# Tuning a minibinder against a phosphopantetheine-binding protein

The target is a phosphopantetheine-binding protein from Rhizobium, possibly a single domain of it. The site is a largely helical surface mixing hydrophobic and charged side chains, and the binder is a 68-residue design that meets it with two helices.

Target sequence: PEGEAYARRSYEAPQGEVEQALAAIWTELLGLEQVSRHDHFFELGGHSLLAMRLLSRLKDEIVFSIELSTIFKNPTLSDLARELIIIFLSKNINQRKTPSVDLVSEE

Starting binder: QITKRILLHDVGNVLEDLREEIEAIRRSPSSKSKRARRRLKMLKQNYAMAKEGKEELERELEEAEEEQ

All structures and binding effects described here are computed, not measured. Each variant is compared with the template, the best design so far. Substitutions are always in the binder, and the partners they touch are always in the target.

## K44L + E56F

Q: In helix 2, K44 has no stable partner, and E56 grazes target N92 and I93. What does making both hydrophobic do?

A: Predicted binding is essentially unchanged, so the template stays. F56 rests against N92 and binder L57 gains contact with target L89, to no evident benefit. L44 remains unengaged.

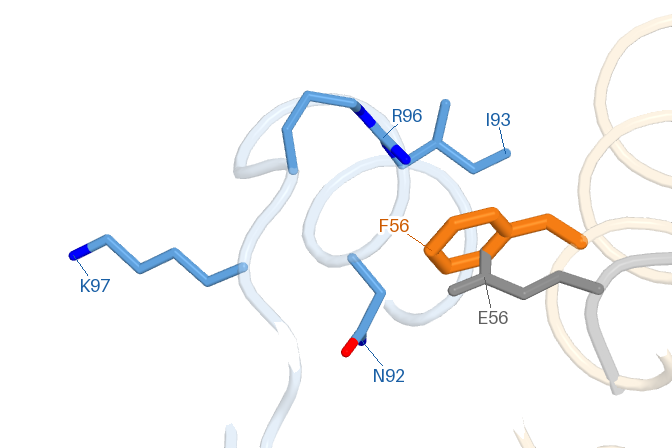
E56F near target N92, I93, R96 and K97, with the old side chain gray, the new one orange and target residues blue. In every panel, a dashed line is a polar contact in that particular model; the discussion ignores those that don't recur across predictions.

## D10N + R39N

Q: D10, in helix 1, touches target G16 and I85 and hydrogen-bonds to the backbone of E17 and V18. R39, in helix 2, lies near the like-charged target R82. What if both become asparagine?

A: The predicted effect is negative, and no reliable binding arrangement emerges. Asparagine probably accepts backbone hydrogen bonds less well than aspartate, though R39N may contribute.

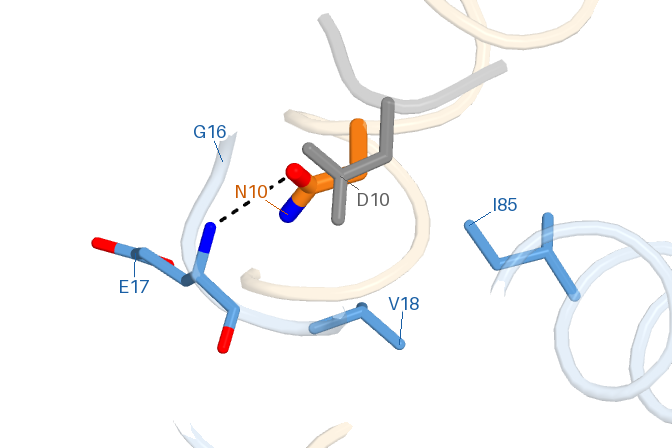
D10N with target G16, E17, V18 and I85.

## A50I + E52L

Q: A50 brushes target L89, and E52 leans on I93. How does helix 2 fare with isoleucine and leucine here?

A: Predicted binding is weaker, and the binder's placement becomes uncertain. Isoleucine may crowd position 50, but the substitutions cannot be separated.

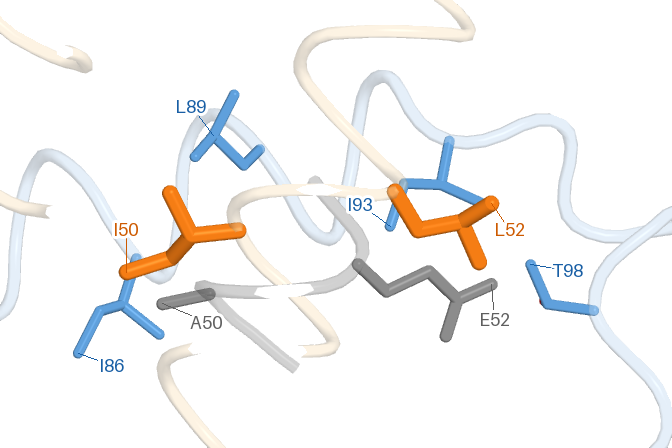
A50I + E52L with target I86, L89, I93 and T98.

## L43R + L57W

Q: L43 has no lasting partner, while L57 skims target L89. What follows from enlarging these helix 2 residues?

A: The predicted effect is neutral. W57 finds no consistent contact, and R43 approaches target R82 as binder R39 leaves it, perhaps trading one repulsion for another.

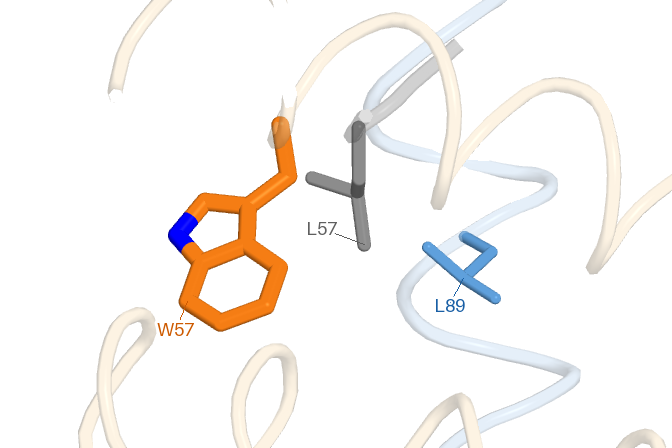
L57W beside target L89.

## V11M + V14Y

Q: In helix 1, V11 touches target L89, and V14 sits against R82, I85 and I86. What happens with larger side chains?

A: The pair is predicted to diminish binding, leaving no dependable model of the complex. Either residue may be too bulky for the space valine fills.

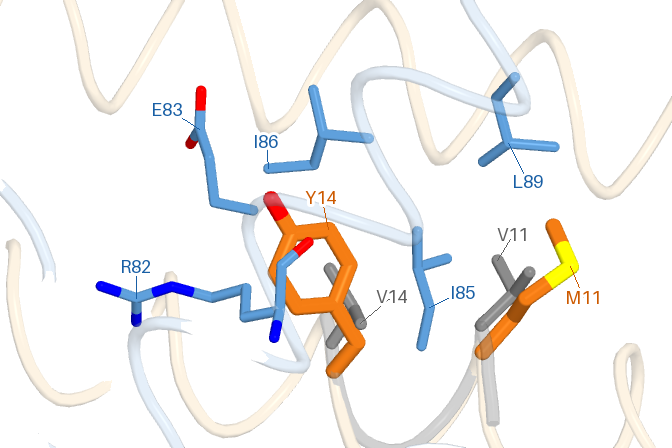
V11M + V14Y laid onto the template's pose, with target R82, E83, I85, I86 and L89.

## R39Q + G53D

Q: R39 is close to target R82, and G53, further along helix 2, lightly touches L89 and I93. What do glutamine and aspartate bring?

A: Predicted binding weakens, and the docking is unresolved. Aspartate plausibly forces charge and bulk against hydrophobic side chains. However, both variants replacing R39 have fared worse, so that arginine may matter too.

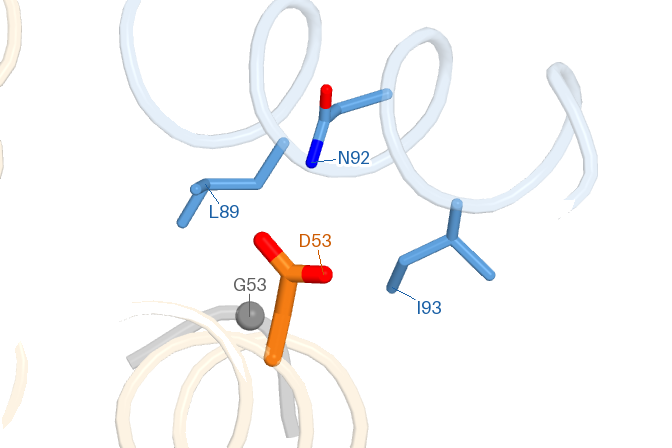
G53D laid onto the template's pose, with target L89, N92 and I93.

## H9K + M49V

Q: H9, in helix 1, has no regular partner, and M49, in helix 2, contacts target S90. What is the effect of lysine and valine?

A: Predicted binding is far stronger, and this variant becomes the template. V49 touches target I86 as well as S90, while K9 stays free. Binder E60 now hydrogen-bonds to target N92 and touches R96, and binder E63 forms a salt bridge with R96. The shorter valine may let helix 2 settle closer, although H9K could share the credit.

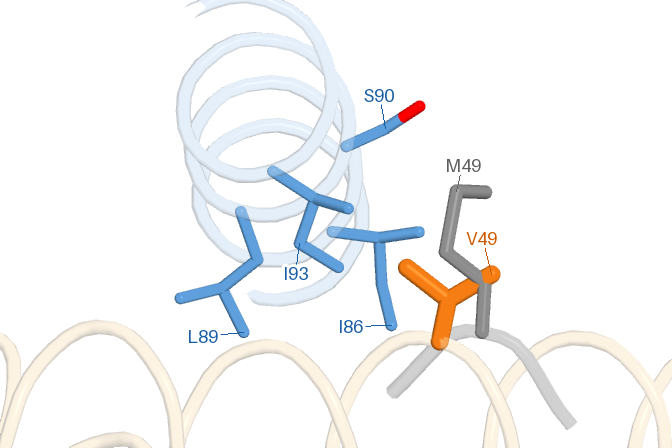
M49V with target I86, L89, S90 and I93.

## V49H + E63A

Q: V49 lies against target I86 and S90, and E63 pairs with R96. How do histidine and alanine compare?

A: The predicted effect is strongly negative, with no trustworthy pose. Histidine is larger and more polar than valine, and alanine cannot form a salt bridge, so either could be responsible.

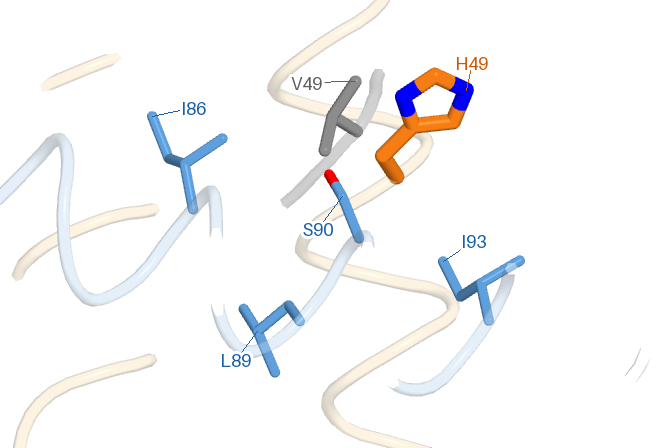
V49H with target I86, L89, S90 and I93.

## V14Q + E52M

Q: V14 touches target R82 and I85, while E52 touches I93 and forms a salt bridge with K97. What if glutamine and methionine replace them?

A: Predicted binding is weaker. Q14 hydrogen-bonds to R82 but loses I85, and M52 keeps I93 but loses K97. Binder E56, E60 and E63 also lose contacts with target R96. The new hydrogen bond apparently cannot offset these losses.

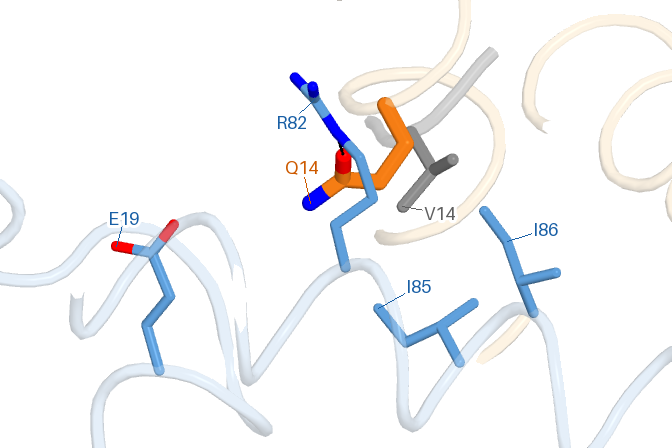
V14Q with target E19, R82, I85 and I86.

## N13Y + K44L

Q: N13, in helix 1, just reaches target G16, and K44 has no fixed partner. What do tyrosine and leucine do?

A: They are predicted to boost binding, and both enter the template. Y13 lies against the target loop at Q15 and G16, where glycine leaves room for a flat ring. L44 again finds no partner, making tyrosine the likelier contributor, though it is never tested alone.

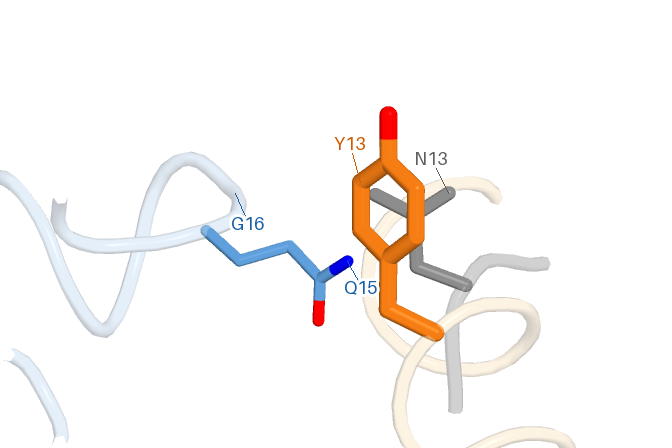
N13Y beside target Q15 and G16.

## E21D + E67A

Q: E21, in helix 1, forms a salt bridge with target R82, and E67, near the binder's end, is unengaged. Does shortening them matter?

A: Predicted binding holds about level, and the template stays. D21 keeps the salt bridge, suggesting that either acid serves. A67 has no stable contact.

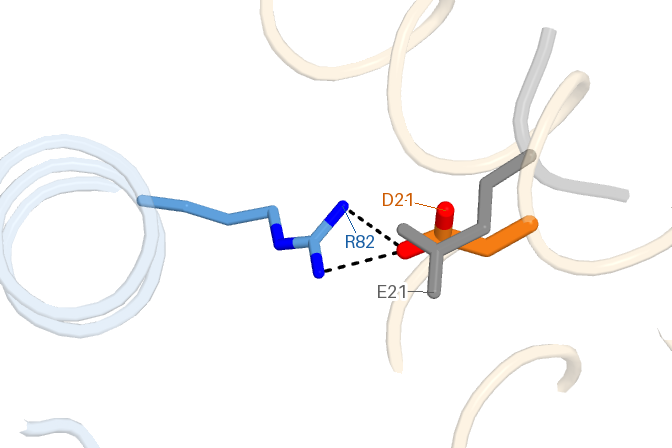
E21D beside target R82.

## I6H + E52M

Q: I6, in helix 1, meets target E17, and in this template E52 simply rests on I93. What comes of histidine and methionine?

A: The predicted effect is roughly neutral, so neither is kept. Both retain their partners. Binder D10 trades side-chain packing with target V18 for I85, and target L89 exchanges binder L57 for V49. These shifts may cancel.

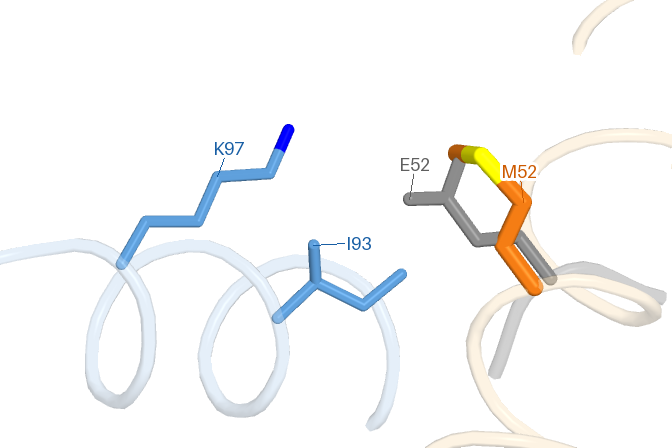
E52M with target I93 and K97.

## L43I + E56D

Q: L43 grazes target R82, while E56 lies along R96 and forms a salt bridge with it. How do these conservative substitutions fare?

A: They are predicted to diminish binding. I43 has no persistent contact, and D56 only skims target I93 and R96, without the salt bridge. Aspartate is probably too short, though L43I may also contribute.

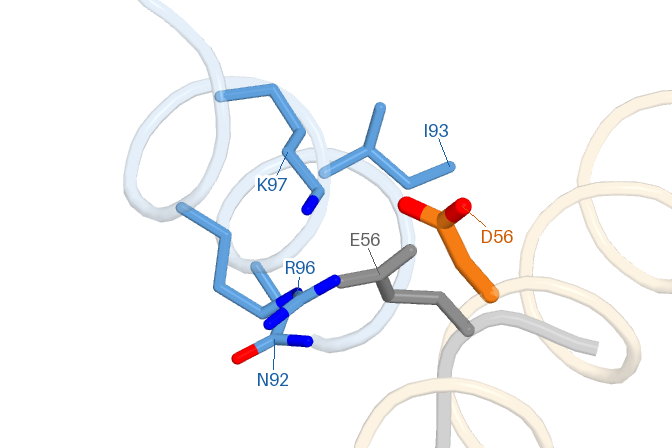
E56D with target N92, I93, R96 and K97.

## I6A + K54R

Q: I6 touches target E17, and K54, in helix 2, has no steady partner. What happens with alanine and arginine?

A: The predicted effect is positive, and both join the template. A6 still touches E17, and R54 remains unengaged. Binder V49 gains target L89, while binder D10 loses its packing against target V18. These contacts do not clearly explain the gain.

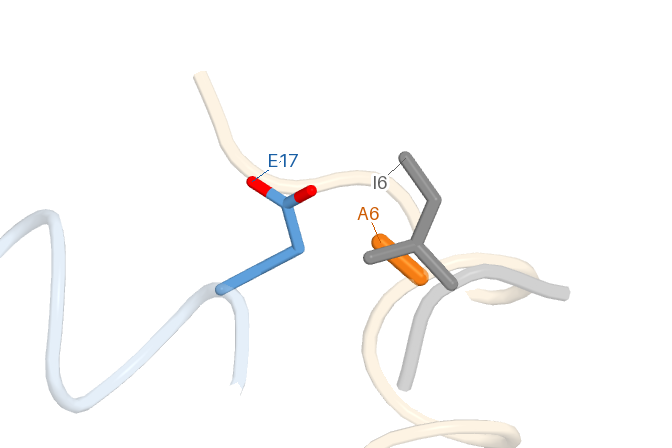
I6A beside target E17.

## V11A + L57A

Q: V11 contacts target L89, and L57 brushes F88, L89 and N92. What does trimming both to alanine do?

A: Predicted binding is much weaker. A11 still reaches L89 and A57 touches N92, but binder V49 loses L89 and binder L18 loses target R82. Smaller shifts occur at binder I2 and D10. The pair probably leaves too little hydrophobic bulk around L89.

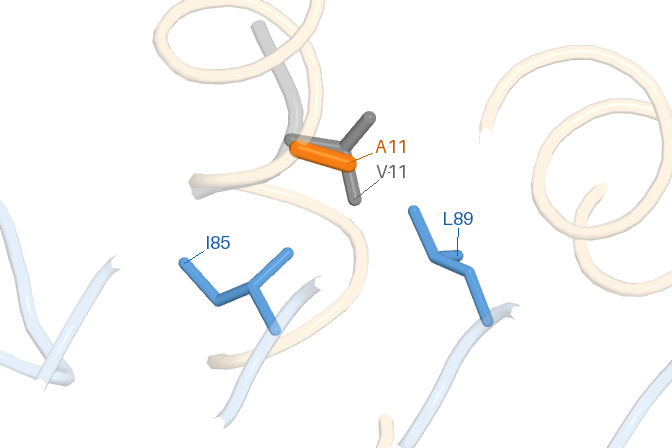
V11A with target I85 and L89.

## A50M + E52Q

Q: A50 lightly touches target I86 and L89, and E52 meets I93 and pairs with K97. What do methionine and glutamine change?

A: The predicted effect is negative. M50 reaches target I85, I86 and L89, but binder V11 loses L89 and binder V14 loses I85. Q52 keeps I93 without the K97 salt bridge. Methionine may displace helix 1, and the lost charge may add to the cost.

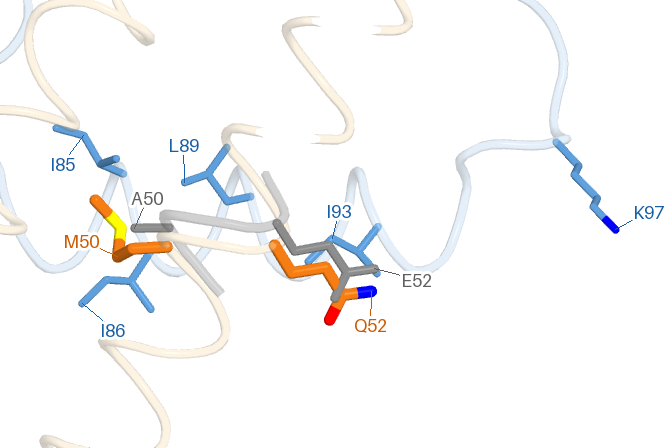
A50M + E52Q with target I85, I86, L89, I93 and K97.

## The resulting design

The best design carries I6A + H9K + N13Y + K44L + M49V + K54R. Its predicted binding is far stronger than the starting binder's, and its interface is modelled with confidence.

Final binder: QITKRALLKDVGYVLEDLREEIEAIRRSPSSKSKRARRRLKMLLQNYAVAKEGREELERELEEAEEEQ

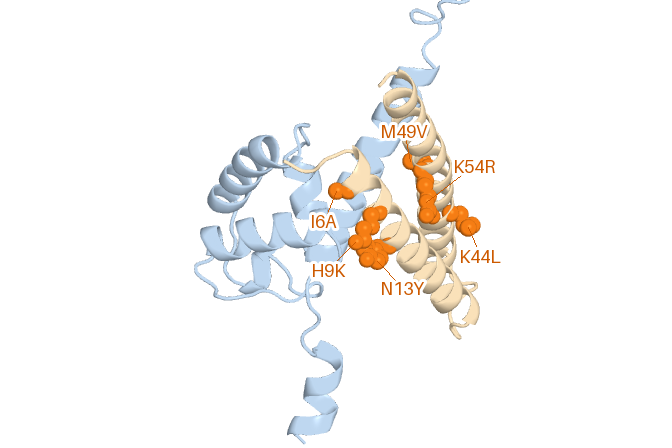
The final complex, with the target pale blue, the binder pale orange and side chains differing from the start as orange spheres.

## What this target wants from a binder

Because substitutions come in pairs, lessons about single positions are inferences.

The predictions favor closely fitted hydrophobic residues over target I85, I86, F88 and L89: valines at binder positions 11, 14 and 49, supported by L7 and L57, with small residues at 50 and 53. Near the target's Q15 to V18 stretch, they favor aspartate at binder position 10 for backbone hydrogen bonds, tyrosine at 13 and alanine at 6.

They also favor acids facing the target's basic residues. Either glutamate or aspartate at binder position 21 pairs with R82. Glutamates at 56, 60 and 63 engage R96, and glutamate at 52 can reach K97, although methionine there is tolerated in one variant.

The predictions argue against adding bulk at binder positions 11, 14, 49, 50 or 53, trimming 11 and 57 together, neutralizing D10 or shortening E56. An added contact offers little when it costs those already holding the helices in place.